# Tuning a minibinder interface on ornithine carbamoyltransferase

The target is ornithine carbamoyltransferase from Rhizobiaceae.

Target sequence: MVLAFLGDGRDNVAMSLALGAAKVGIDFRLISPTALWPDQAFVDHVKSEAWKSGGKFALMEHVGSGVLGADFVYTDVWLSMGESESAWAERIGLLSPFRVTAQVIEATENPYAKFMHCLPAFHDTETEVGARIAKEYGIDCMEVTDEVFESHASIVFDQAENRMHTIKALLVATIGG

Starting minibinder: MSKKEVKIEGFIIVLLAAAYTKDEETISKLFSAFAELKERVKSGEDPDDAFEEFEKKIDEIVN

All structures and binding outcomes here are computed predictions, and none comes from an experiment.

## Helix 1 and the loop that follows it

The first candidate is K22F/A35L. The binder's loop residue K22 rests against target V13 and C118 and forms a salt bridge with D76, while A35, in helix 2, grazes target V24. The pair scores below the starting design, which stays as the reference, the design to beat. The candidate cannot be placed reliably on the target. Losing the charge opposite D76 is a plausible cause, though the added bulk at 35 could also matter.

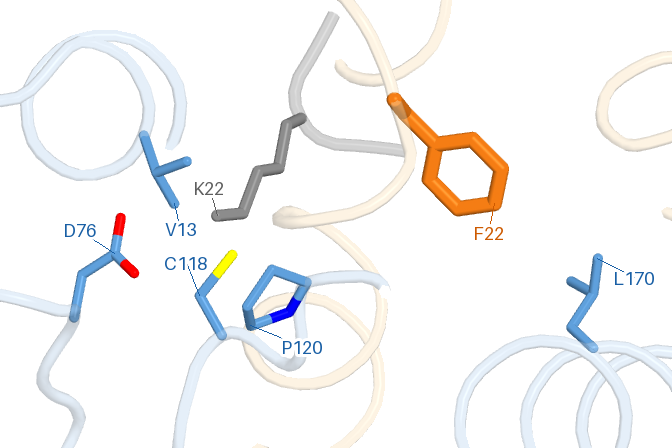
K22F overlaid on the earlier design's pose, with the old side chain gray, the new one orange, and target V13, D76, C118, P120 and L170 blue. The close-ups each come from a single predicted structure, whose polar contacts are dashed; a bond that most other predictions lack is treated as absent in the text.

Next comes I8R, at a helix 1 position where isoleucine only brushes target M1. It is computed to be favorable and becomes the reference. R8 lies against M1 and hydrogen bonds to the backbone of target Y112. Arginine's reach and polar tip probably gain enough to offset the positive charge of target K114 nearby.

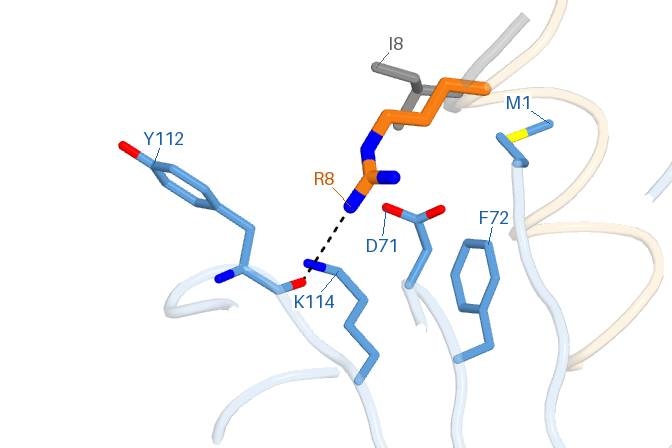
I8R with target M1, D71, F72, Y112 and K114.

K22L/F31S replaces both the lysine paired with target D76 and a helix 2 phenylalanine that covers target L17, G20, A21 and V24. This is a far poorer predicted binder, with no dependable bound arrangement. Leucine cannot form the salt bridge and serine cannot cover that nonpolar patch, so either loss could be responsible.

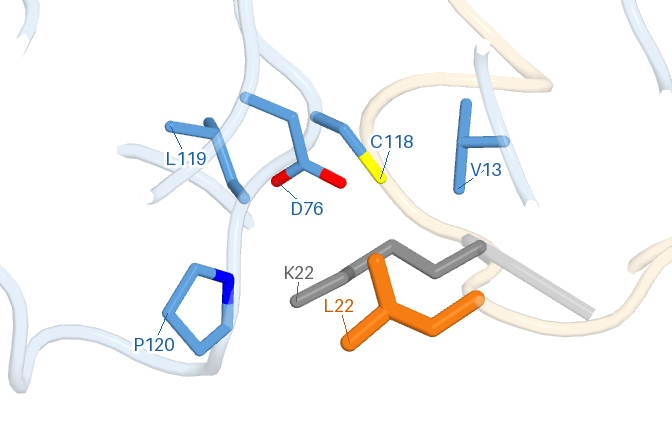
K22L overlaid on the earlier design's pose, near target V13, D76, C118, L119 and P120.

R8L puts a hydrophobic residue in place of the arginine that touches target M1 and bonds to Y112. It scores far below the reference, and its placement is uncertain. Leucine's side chain cannot donate that hydrogen bond. Neither could the original isoleucine, however, which did give a defined interface, so shape may matter too.

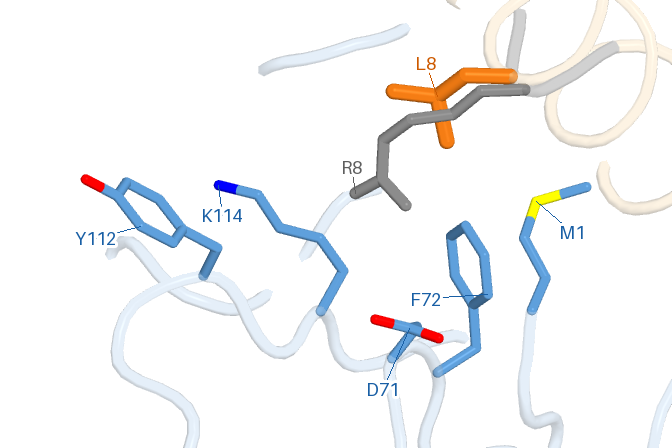
R8L with target M1, D71, F72, Y112 and K114.

F11M changes a helix 1 ring nestled among target M1, L3, I26 and F72. The candidate scores about level with the reference, so F11 stays. Methionine keeps all of these partners except L3, suggesting that a flexible nonpolar chain can do most of the ring's job.

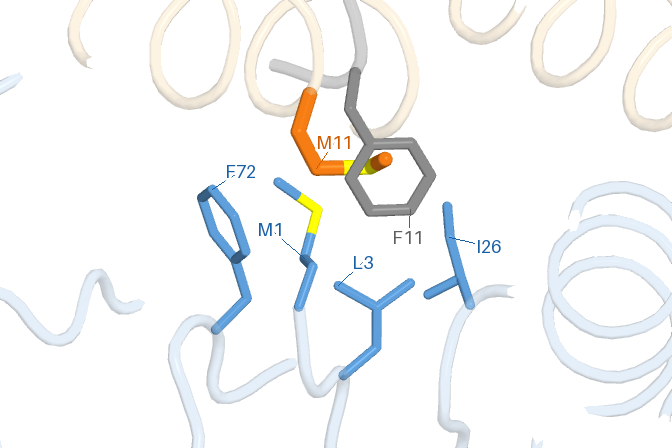
F11M among target M1, L3, I26 and F72.

R8K/K22L alters the binder's links to the target's Y112 backbone and D76 side chain. The combination is computed to be strongly unfavorable and yields no trustworthy complex. Lysine keeps the charge at 8 but may not reproduce arginine's hydrogen bonding. Since the loop's salt bridge is also removed, lysine cannot be judged separately.

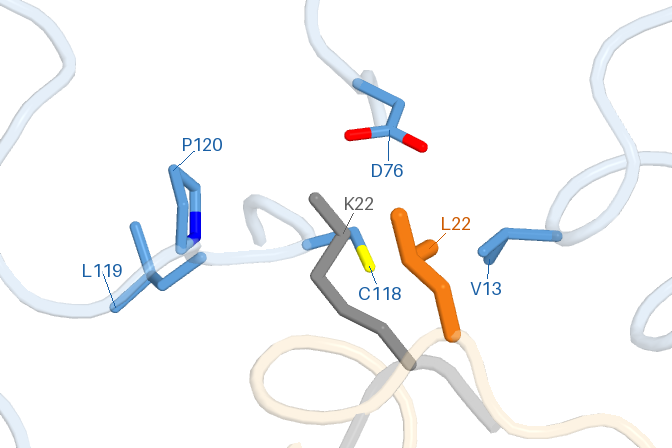
K22L set onto the earlier design's pose, beside target V13, D76, C118, L119 and P120.

Both mutations in L15F/Y20Q fall in helix 1. L15 fits among target L3, F72, Y74 and M116, with its backbone hydrogen bonded to Y74, whereas Y20 only skims target L119, L170 and T174. The result is a much poorer predicted binder. No reliable contacts emerge, but a phenyl ring may be too large for the space that leucine fills, and Y20Q may contribute.

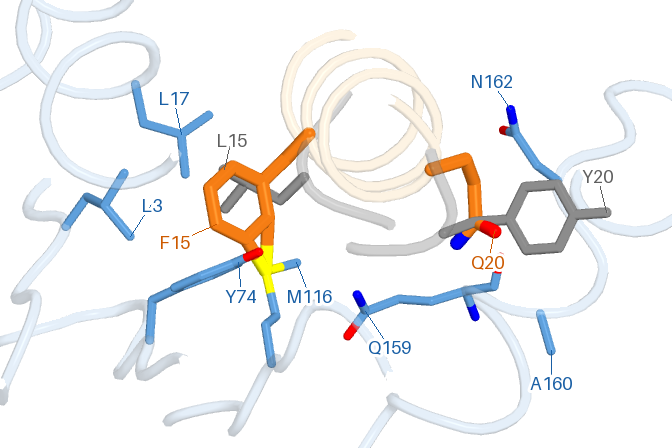
L15F/Y20Q with target L3, L17, Y74, M116, Q159, A160 and N162.

R8N/L15Y changes that same enclosed leucine, along with the arginine that reaches target Y112. It scores far below the reference, again without a clear binding position. Asparagine is probably too short to stand in for arginine, and tyrosine brings bulk and a hydroxyl into a largely nonpolar site. The two effects cannot be separated here.

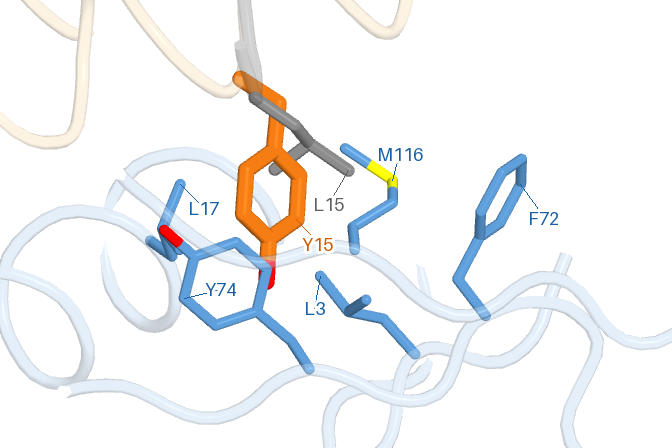
L15Y among target L3, L17, F72, Y74 and M116.

## The middle of helix 1 and its neighbors

The reference still carries only I8R when L16Q/K22R is tried. Binder L16 contacts target V156 and I167, and K22 contacts target V13, C118 and D76. This candidate is a better predicted binder, and both mutations are kept. The binder shifts, with Q16 lying against target M116 and Q159 and hydrogen bonding to the I155 backbone, while R22 retains the D76 salt bridge. Glutamine may suit these partly polar surroundings, and arginine preserves the charge, but neither can be credited alone.

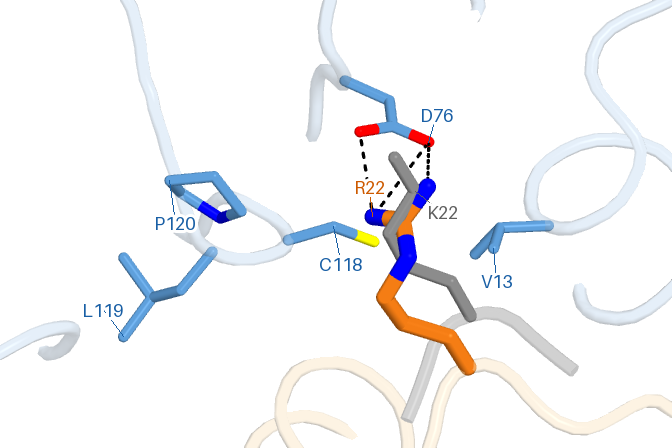
K22R with target V13, D76, C118, L119 and P120.

E9D shortens a helix 1 residue that has no consistent contact with the target. The mutation is computed to be unfavorable. D9 finds no partner either, and binder Q16 loses its packing against target M116 and Q159. Aspartate favors helices less than glutamate does, so the cost may come indirectly, through the helix that presents the contacting residues.

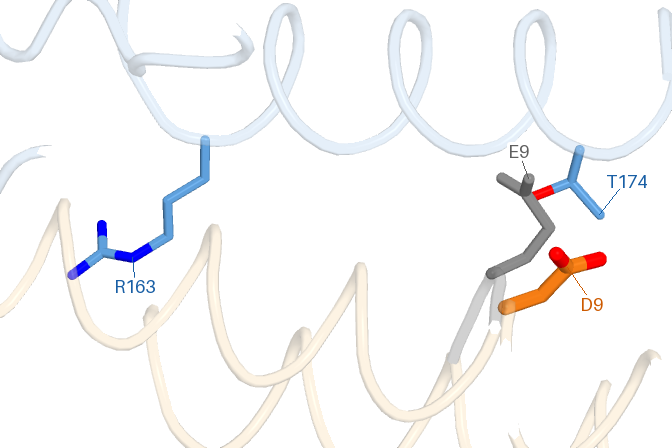
E9D with target R163 and T174.

I12A/A19G trims two helix 1 side chains. I12 touches target F72 and I155, and A19 touches target M116 while its backbone bonds to Y74. The pair scores above the reference and replaces it. A12 still meets F72 and G19 keeps the Y74 bond. Elsewhere, binder I13 gains contact with target M164, and binder Y20 with target L170 and T174. One or both smaller residues may let the helix settle more closely, despite glycine's usual cost in a helix.

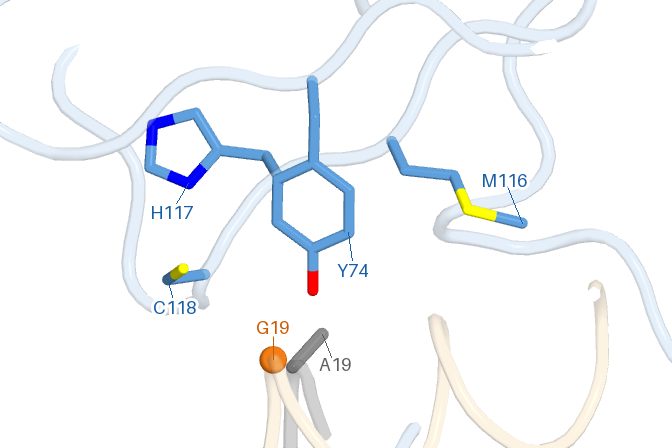
A19G beside target Y74, M116, H117 and C118.

## Helix 2 and the surrounding contacts

E24P/K38Q changes both ends of helix 2. Binder E24 lightly touches target S16, and K38 hydrogen bonds to the backbone of target V24. Together they are computed to be favorable and are carried forward. P24 still only grazes S16, Q38 has no persistent partner, and binder K7 gains contact with target M1. These contacts do little to explain the gain, though proline near the start of a helix can help fix its shape.

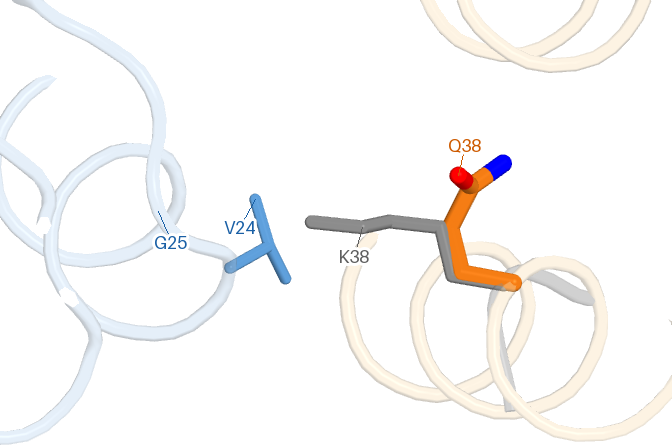
K38Q with target V24 and G25.

F11L returns to the ring that meets target M1, L3, I26 and F72. Predicted binding is essentially unchanged, and the reference keeps F11. Leucine reaches only I26 and F72. As methionine also kept those partners, covering them with a nonpolar side chain may be this position's main task.

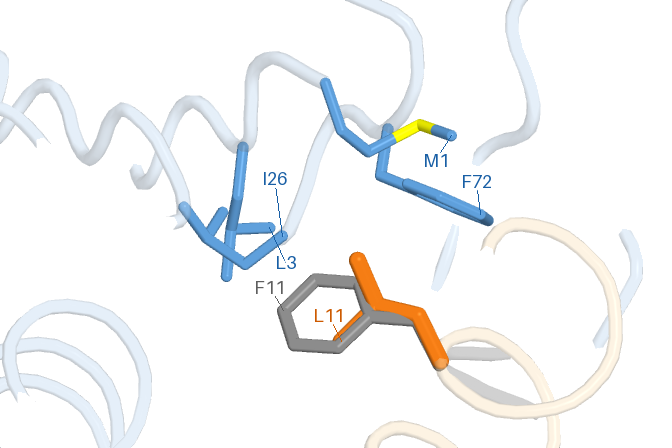
F11L among target M1, L3, I26 and F72.

In K7R/G19N, the old lysine rests on target M1 and the glycine bonds through its backbone to target Y74. The candidate scores below the reference. R7 now hydrogen bonds to the backbone of target G25. N19 keeps the backbone bond, adds another bond to Y74, presses against Y74 and C118, and bonds to the backbones of target H117, C118 and L119. The binder also shifts, and its Y20 leaves target L170. Extra hydrogen bonds need not help: they may fail to repay the cost of burying polar groups and moving the helix, although K7R could also be responsible.

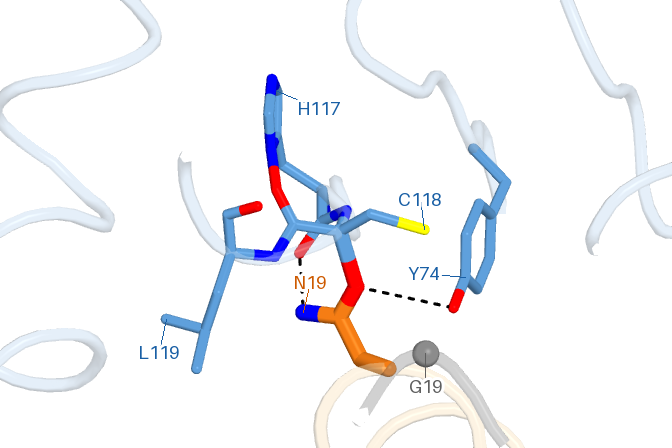
G19N beside target Y74, H117, C118 and L119.

Y20L/R22F replaces a tyrosine lying on target L170 and T174, plus the loop arginine that touches target V13, pairs with D76 and bonds to the L119 backbone. It is a far poorer predicted binder. L20 makes no lasting contact, and F22 meets only target C118. Every candidate with a nonpolar residue at 22 has lost ground, which points to the salt bridge, though each also carried a second mutation.

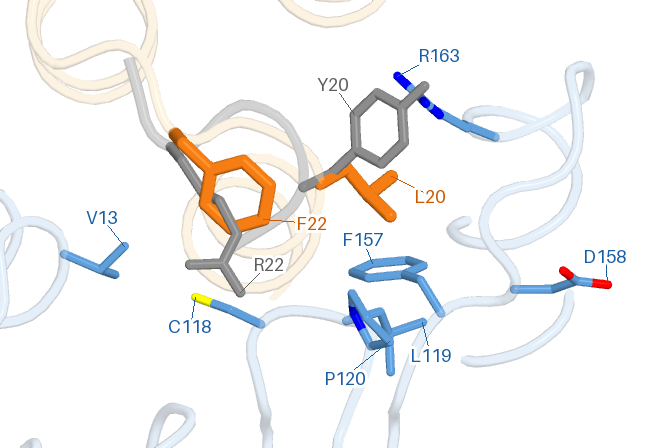
Y20L/R22F with target V13, C118, L119, P120, F157, D158 and R163.

A17Q/F34Y/V62T changes one residue in each helix. A17 brushes target I167, F34 sits on target V24, and V62 contacts target L170. The trio scores above the reference and takes its place. Q17 skims target R163, Y34 stays on V24, and T62 has no regular partner. As the binder shifts, its Q16 meets target Q159, Y20 meets target R163, and Q38 bonds to the target V24 backbone, while the contacts of binder K7, Q16 and Y20 with target M1, M116 and L170, respectively, are lost. The benefit may come from this reseating, and no single mutation can claim it.

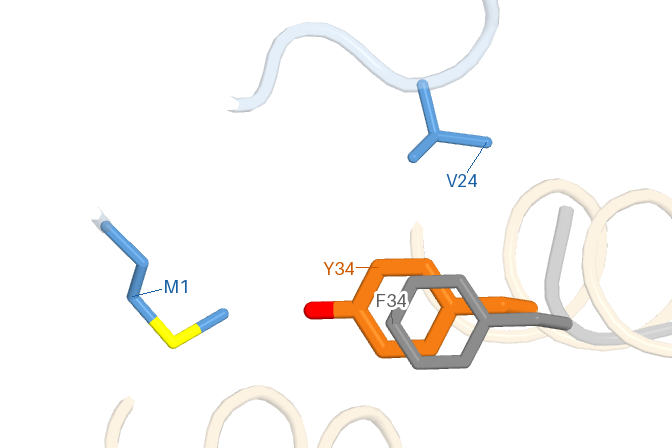
F34Y with target M1 and V24.

## The interface as a whole

The best design carries I8R/I12A/L16Q/A17Q/A19G/K22R/E24P/F34Y/K38Q/V62T. It is a far better predicted binder than the start, and its interface is modelled with confidence.

Final sequence: MSKKEVKREGFAIVLQQAGYTRDPETISKLFSAYAELQERVKSGEDPDDAFEEFEKKIDEITN

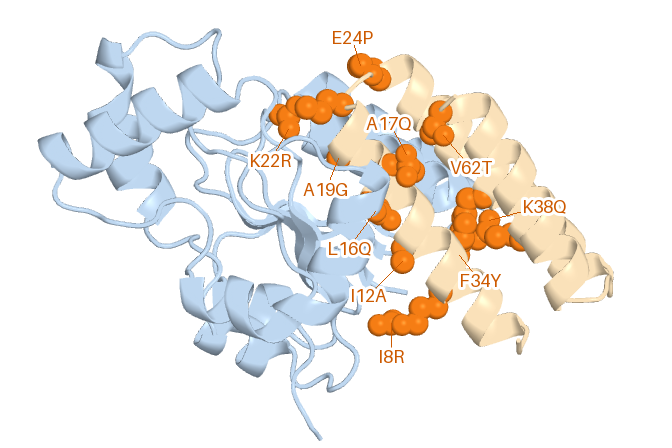
The whole final complex, with the target pale blue, the binder pale orange, and side chains that differ from the start as orange spheres.

The predictions favor a nonpolar center flanked by positive charges. At the center, binder L15 sits among target L3, F72, Y74 and M116, and position 11 covers target I26 and F72 about equally well with phenylalanine, methionine or leucine. Helix 2 adds aromatic rings, with F31 on target L17, G20, A21 and V24, and Y34 on V24. On one flank, binder R8 bonds to the target Y112 backbone and, in the final model, pairs with D71. This arginine has the clearest support from single mutations. On the other flank, position 22 appears to need lysine or arginine to face target D76.

Paired mutations also favor small residues at binder positions 12 and 19, and glutamine at 16. The predictions argue against leucine at 8 and aspartate at 9, even though the latter has no stable target contact. With less certainty, because they were tried only in combination, they also disfavor nonpolar residues at 22, aromatic rings at 15, serine at 31 and asparagine at 19.